Designing a minibinder for a DjlA N-terminal domain-containing protein

A binder at this site faces two kinds of chemistry: an extended strand with backbone hydrogen bonds to satisfy, and helices that mix hydrophobic side chains with acidic ones. The target is the co-chaperone DjlA N-terminal domain-containing protein from Robiginitomaculaceae. All structures and binding outcomes here come from computation, not measurement.

Target sequence: MAPTDFNPDFTVDDILMPLAIAVIIDHKIRDVEQAVFIELANGLLDLFGKDELEHAEITAWFNDNKSALEDQLWDKGGNTLVLKALARFREQKHCEAIYDALVTISVADNEYVPEESRLIKSAASLYGFQRPPIKITRN

Starting 85-residue minibinder: GENDLFLEAGGETFNIPRSLDDMYDMVDDGDKEGKRRVRRAKKLLRNTDDPEEVAKILIELHKKVPVIDFKFIRLLRYVFLFLNN

Computed backbone of the complex, before any changes:
């Protein structure tokens, strides 16, 4: 076996796009969702080996991409956009981090809506996440 | 004891009261409502061993107190998968 193959080098766009979709998909961009997005962004960038961005840079990135994402999400190609954004992640640690971020954004504003439910279910299905057995123990 | 409630999922074990104590410490001291909500969630959890009820309490807490604690977010992963899949 070769010692190493080149791993995909994810861009900032690749990493932040799924999160931005979660913020936008319910047609309501809330201050809480944006605040959560900004806080999660640097944790994800660090996980992927990227330099930390200032909050203003993350905000500018979101504002620069918002209109195009809205147009694509509500056009006939919206499902394709979501699948492409999610499917680039293959390693379990990356899939888990993206999934966790989607859940965190989606529940942050007390308005979990059908669009966000479908997004999260799509991610779980694509990444192979199943309903876990949960065991509760009290000592 | 009554304060020790463990959740096992995905090969991980979470001490739920300890996780909530950590969250309590992360809530801003000036956010009295957030702190009160964490204390209330701990109180509710003393009265149930039902996994579905535990999961609902934890998700409801995060909706109201969306503190970014990555350990708690991992706990939310399993809780959310449990309730919604």
């Amino acid at each position: 076996m070769a010692p190493t193959d080149f791993n995909p080098d994810f861009t900032v766009d690749d990493i932040l796009m799924p999160l931005a979709i979660a913020v936008i998909i319910d047609h309501k961009i809330r201050d809480v969702e944006q605040a959560v997005f900004i806080e999660l962004a640097n944790g994800l960038l660090d996980l992927f080996g990227k330099d930390e961005l200032e909050h203003a840079e993350i905000t500018a990135w979101f504002n620069d991409n918002k209109s195009a994402l809205e147009d694509q999400l509500w056009d006939k190609g919206g499902n394709t956009l979501v699948l492409k954004a999610l499917a680039r992640f293959r390693e379990q640690k990356h899939c888990e981090a993206i999934y966790d971020a989607l859940v965190t954004i989606s529940v942050a504003d007390n308005e979990y809506v059908p669009e966000e439910s479908r997004l999260i279910k799509s991610a779980a299905s694509l990444y192979g996440f199943q309903r876990p057995p949960i065991k509760i123990t009290r000592n | 004891g009554e304060n020790d409630l463990f959740l096992e999922a995905g090969g991980e074990t979470f001490n739920i009261p300890r996780s909530l104590d950590d969250m309590y410490d992360m809530v801003d001291d000036g956010d009295k409502e957030g702190k009160r909500r964490v204390r209330r969630a701990k109180k509710l959890l003393r009265n149930t061993d039902d996994p579905e009820e535990v999961a609902k309490i934890l998700i409801e807490l995060h909706k109201k107190v969306p503190v970014i604690d990555f350990k708690f977010i991992r706990l939310l992963r399993y809780v959310f998968l449990f309730l919604n899949n």

The binder's strand pairs with target residues K135 to N139, while its helix 4 lies against the target helices. Target residues are always marked as such; all others are the binder's. Each candidate is made from, and compared with, the working design, meaning the best so far.

1. Problem: What does the loop mutation P66I do? Solution: Predicted binding is stronger. Proline only grazes target V32 and A108, whereas isoleucine packs against target A108, and nearby K64 gains a hydrogen bond to target N110. A branched hydrophobic side chain on a less constrained backbone may seat the loop better. P66I is carried forward.

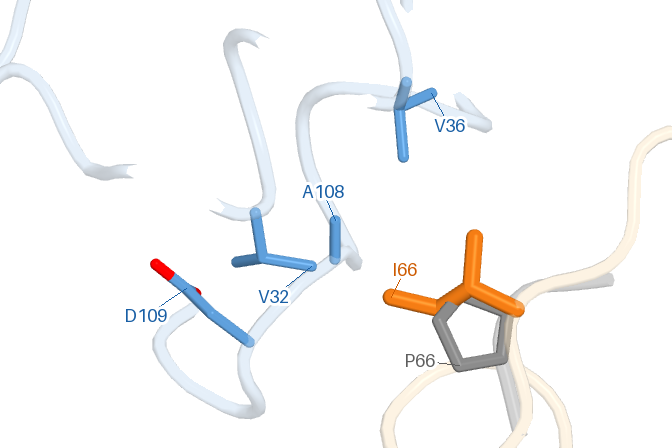
P66I, with the old side chain gray, the new one orange, and target V32, V36, A108 and D109 blue. Only one of the repeated predictions is pictured each time, with dashes for its possible hydrogen bonds; some don't hold up in repeat predictions, and the text doesn't count them.

2. Problem: How do L5Y and L7Y in the strand, I68Y in a loop and F82E in helix 4 fare together? Solution: Predicted binding is far weaker, and the candidate cannot be placed reliably. Previously, the leucines flank target I136, I68 meets target E39 and L40, and F82 covers target R131, P132 and I134. Added bulk and charge probably disrupt this packing, though no single mutation can be blamed.

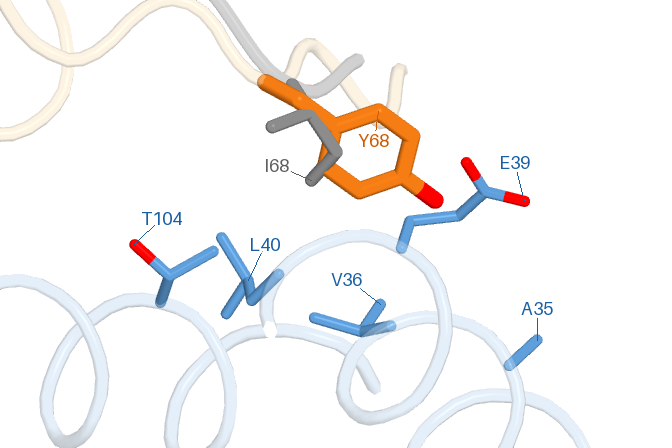
I68Y with target V36, E39, L40 and T104.

3. Problem: What follows from N3L in the strand, I73N in helix 4 and N85Q at the C-terminus? Solution: Predicted binding is essentially unchanged, so the working design stays. L3 finds no lasting partner, N73 keeps target D100 but loses target T104, and Q85 still meets target R131. L76 gains packing with target V103, perhaps offsetting the loss of the K64 hydrogen bond and of F82's contact with target P132.

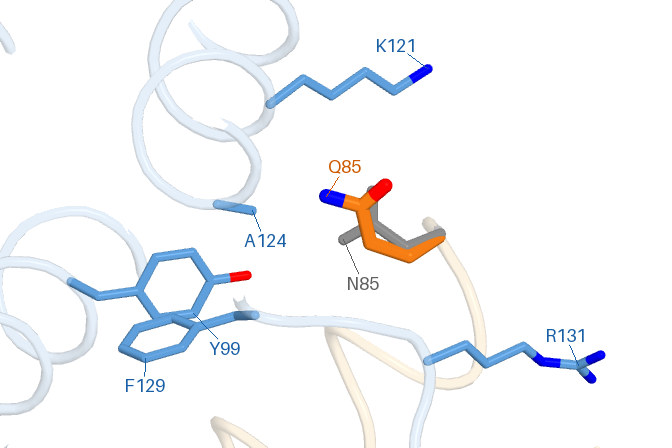
N85Q with target Y99, F129 and R131.

4. Problem: What is the effect of D49T, in the loop before helix 3? Solution: The mutation is computed to be about neutral and is not kept. Aspartate's salt bridge with target R138 gives way to threonine packing against target I136. The salt bridge appears replaceable, possibly because the new contact compensates.

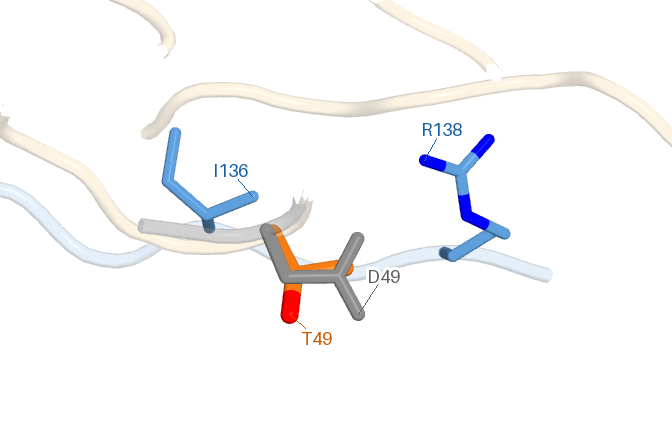
D49T with target I136 and R138.

5. Problem: What happens with F6L and L7R in the strand, K64D in helix 3 and I66H in the following loop? Solution: The modelled interface deteriorates sharply, leaving no dependable pose. In the working design, F6 pairs with the backbone of target T137, L7 rests on target I134 and I136, K64 bonds to target N110, and I66 meets target A108. Placing charged arginine against isoleucines is one plausible cause among several.

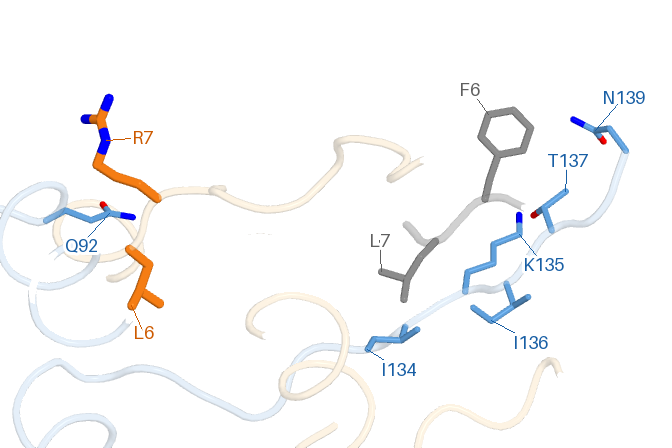
F6L and L7R, overlaid on the earlier pose, with target I134 to T137 and N139.

6. Problem: How does the loop mutation D69N perform alongside I73M and F80H in helix 4? Solution: Predicted binding is improved. Methionine keeps target D100 and trades target T104 for hydrophobic target L40. Histidine retains only target V103 from phenylalanine's broader patch, but L76 now packs against target V103 and V107. Position 69 has no stable contact either way. This repacking may outweigh contacts lost by H62, K64 and F82, although no mutation is isolated. All three enter the working design.

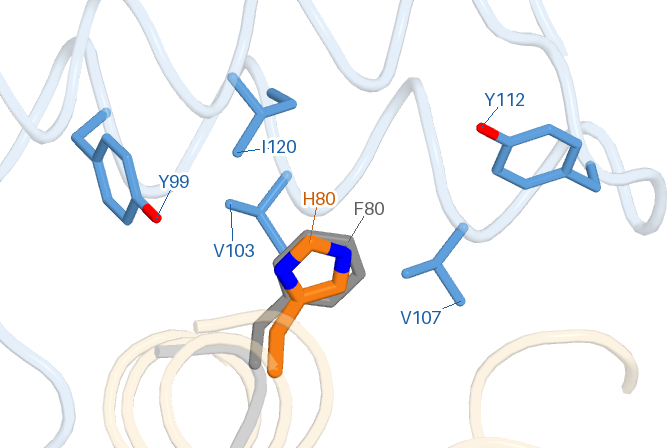
F80H with target V103, V107, Y112 and I120.

7. Problem: What does N84Y do at the end of helix 4? Solution: The candidate is about level by the score and is set aside. Both side chains merely brush target K121, suggesting that the ring finds little to pack against.

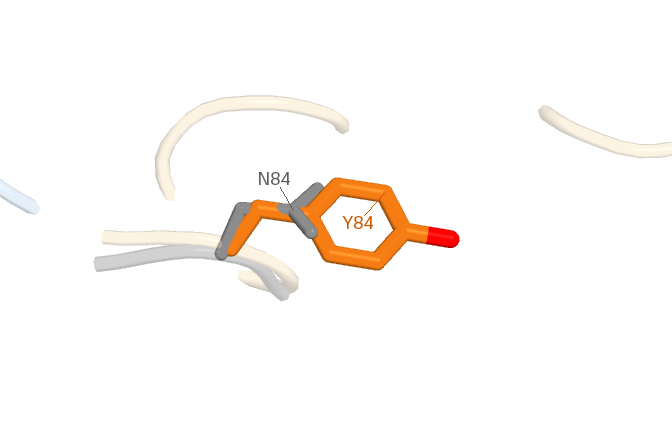
N84Y, with no target residue near enough to draw.

8. Problem: How does R74Y in helix 4 fare? Solution: Predicted binding is greatly reduced. Local contacts do not explain this, since both residues scarcely reach target D100. Elsewhere, I66 loses target V36 and I68 loses target L40, so arginine may indirectly support the position of that loop.

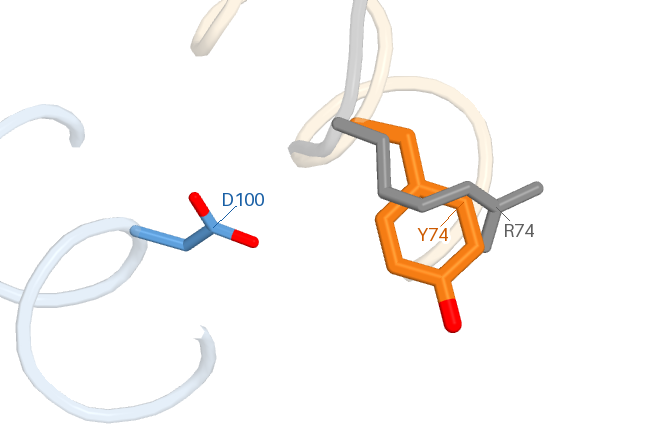
R74Y with target D100.

9. Problem: What comes of L7M in the strand, P17T in helix 1, D49T in a loop and H62M in helix 3? Solution: The modelled interface improves. M7 preserves packing with target I134 and I136, and T49 again exchanges the salt bridge for target I136. Positions 17 and 62 still make little or no contact. Although I66 loses target V36, N3 gains backbone hydrogen bonds with target R138 and N139, which may secure the strand's end. Credit belongs to the group, and all four mutations are carried forward.

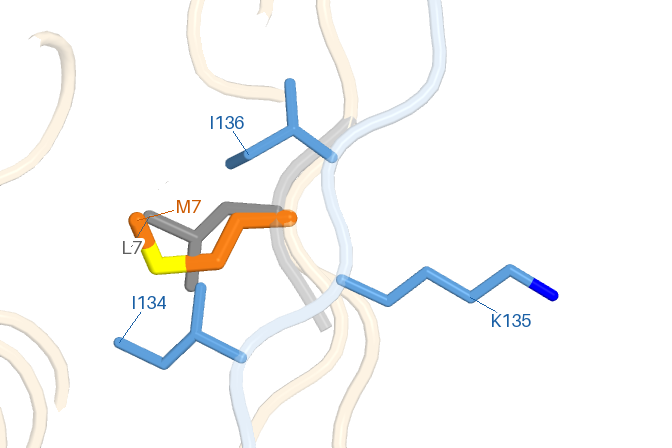
L7M with target I134, K135 and I136.

10. Problem: What is the result of N3R, M7Y and E8F in the strand, plus T49W in a loop? Solution: The combination is computed to be unfavorable. R3 touches target R138 and N139 but lacks asparagine's backbone hydrogen bonds. Y7 and F8 keep their predecessors' contacts, while W49 shifts from target I136 to target R138. A9 gains target I134 and L81 loses target P132. Poorer strand pairing may be the main cost.

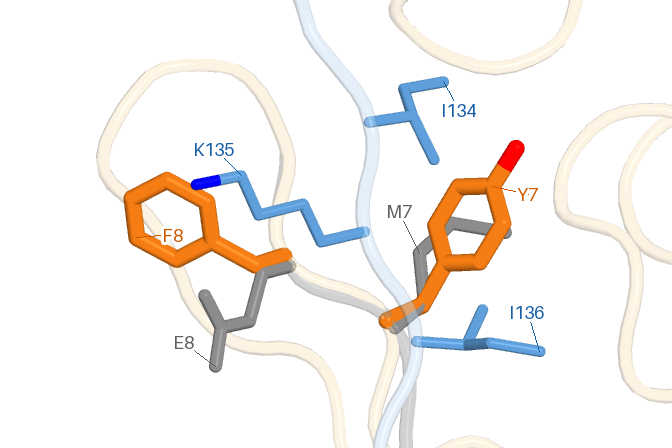
E8F and M7Y with target I134, K135 and I136.

11. Problem: How does M7Q in the strand combine with P51Q, V54A and K63I in helix 3? Solution: Predicted binding is much weaker, with no trustworthy placement. Beforehand, M7 and P51 pack against target I134 and I136, V54 also meets target I136, and K63 only skims the target. Making this cluster more polar while shortening V54 probably undermines its hydrophobic cover.

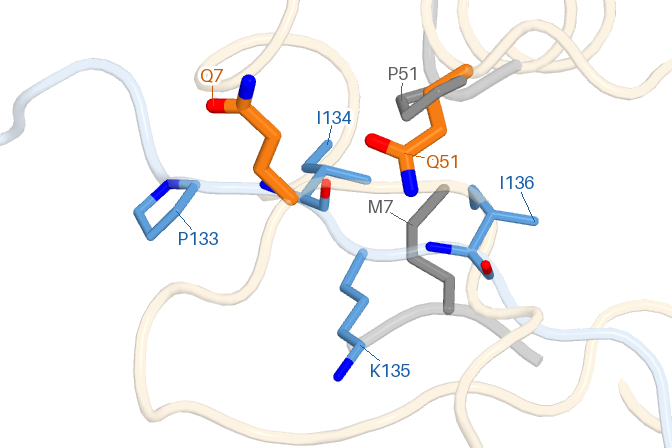
M7Q and P51Q, overlaid on the earlier pose, with target P133 to I136.

12. Problem: What do D4S and E8A in the strand, R46K in helix 2 and M73W in helix 4 produce? Solution: This candidate is inferior by the score. S4 and A8 keep their backbone pairing, but alanine gives up packing with target K135. K46 loses the backbone hydrogen bond to target R138, and N3 its pairing with target N139. Tryptophan adds contact with target L44, apparently too little to compensate.

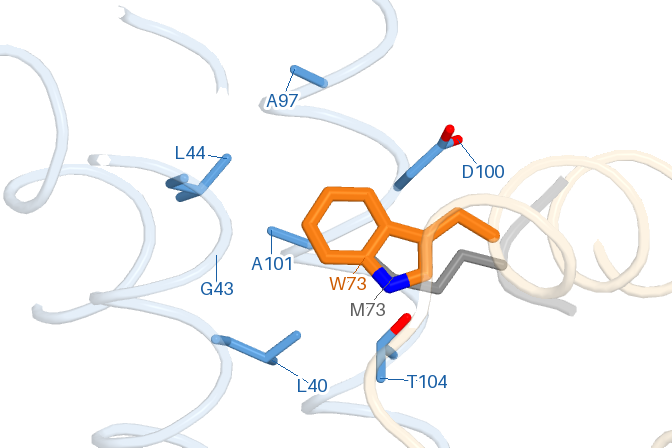
M73W with target L40, L44, D100 and T104.

13. Problem: What happens when D4P in the strand joins M73F, H80W and L81I in helix 4? Solution: The set is computed to be highly unfavorable. Yet F73 adds target T104, W80 adds target V107 and I120, and I81 adds target R131. P4 still pairs with target N139, but N3 no longer does, while I68 loses target L40 and F82 loses target P132. Proline may distort the strand's end, or the larger rings may displace neighbouring contacts.

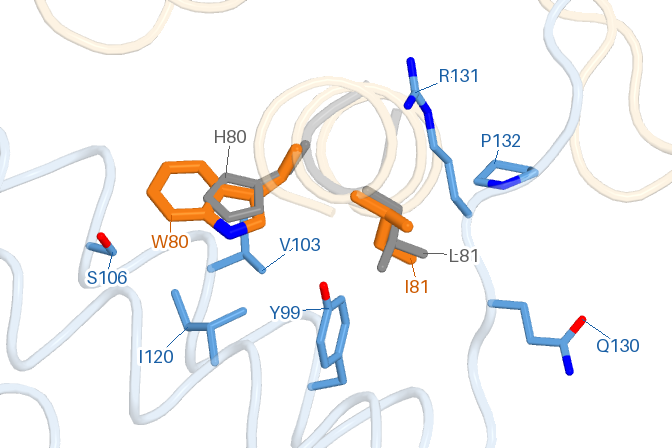
L81I and H80W with target Y99, V103, I120, R131 and P132.

14. Problem: How do A9G in the strand and the loop mutations I66F and I68R perform? Solution: Predicted binding is reduced. F66 lacks isoleucine's contact with target A108, and R68 keeps target E39 but loses target L40. Position 9 stays marginal, while E8 loses packing with target K135 and P51 with target I134. The loop seems to fit better with isoleucines, though glycine could also loosen the strand.

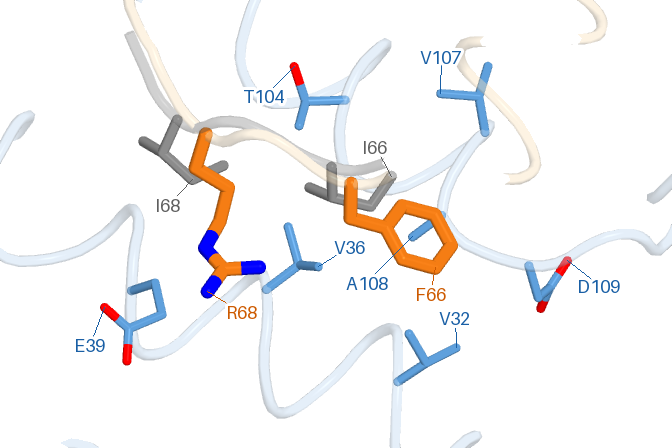
I66F and I68R with target V36, E39, V107 and A108.

15. Problem: What is the effect of R77Y in helix 4? Solution: The modelled interface deteriorates severely, and no reliable pose emerges. Arginine packs against target Y99 and forms salt bridges with target E96 and D100. Neutral tyrosine cannot replace that charge pairing, which is the likely reason.

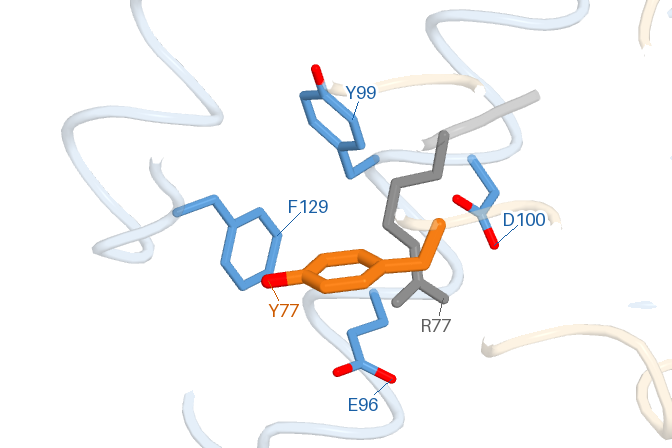
R77Y with target E96, Y99, D100 and F129.

16. Problem: What follows from N47W in helix 2 with R74Y and F82V in helix 4? Solution: Predicted binding is far weaker. V82 keeps its backbone hydrogen bond to target R131 and contact with target I134, but loses the ring's packing with target R131 and P132. Positions 47 and 74 remain peripheral. I68 gains target V36, while N3, E8 and L81 lose contacts. R74Y is damaging alone in candidate 8, so valine's share is uncertain.

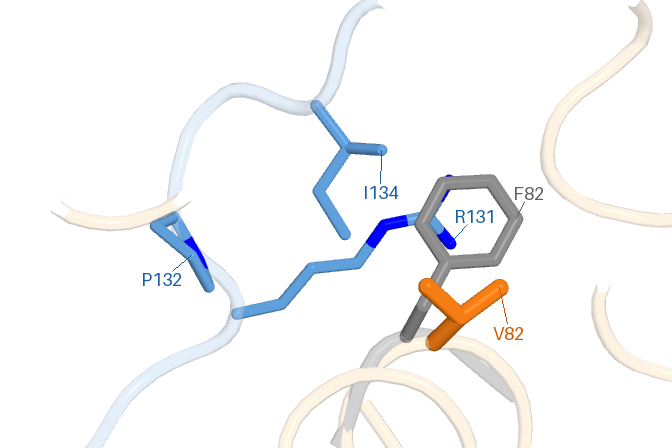
F82V with target R131, P132 and I134.

The best design overall is candidate 9, which carries L7M, P17T, D49T, H62M, P66I, D69N, I73M and F80H. Its predicted binding is far stronger than the starting design's, and its interface is modelled with confidence.

Final sequence: GENDLFMEAGGETFNITRSLDDMYDMVDDGDKEGKRRVRRAKKLLRNTTDPEEVAKILIELMKKVIVINFKFMRLLRYVHLFLNN

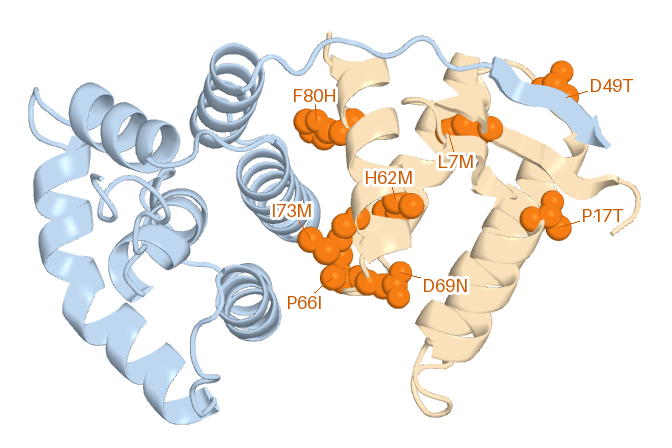
The final complex, with the target pale blue, the binder pale orange and side chains that differ from the start as orange spheres.

Along the target strand, the predictions favor backbone pairing through binder positions 3, 4, 6 and 8, with nonpolar side chains around target I134 and I136: L5, leucine or methionine at 7, P51 and V54. On the target helices, they favor R77 against target E96 and D100, and isoleucines at 66 and 68 against target A108 and L40. M73, L76, L81 and aromatic F82 extend the packing, while position 80 accepts histidine. R74 is worth keeping despite its slight contact, whereas positions 49 and 84 tolerate the mutations tried alone.

The predictions argue most directly against tyrosine at 74 or 77. Evidence from combined mutations also discourages charged or strongly polar residues in the cluster around target I136, large rings at 66 or 73, and changes that add side-chain contacts at the expense of strand pairing.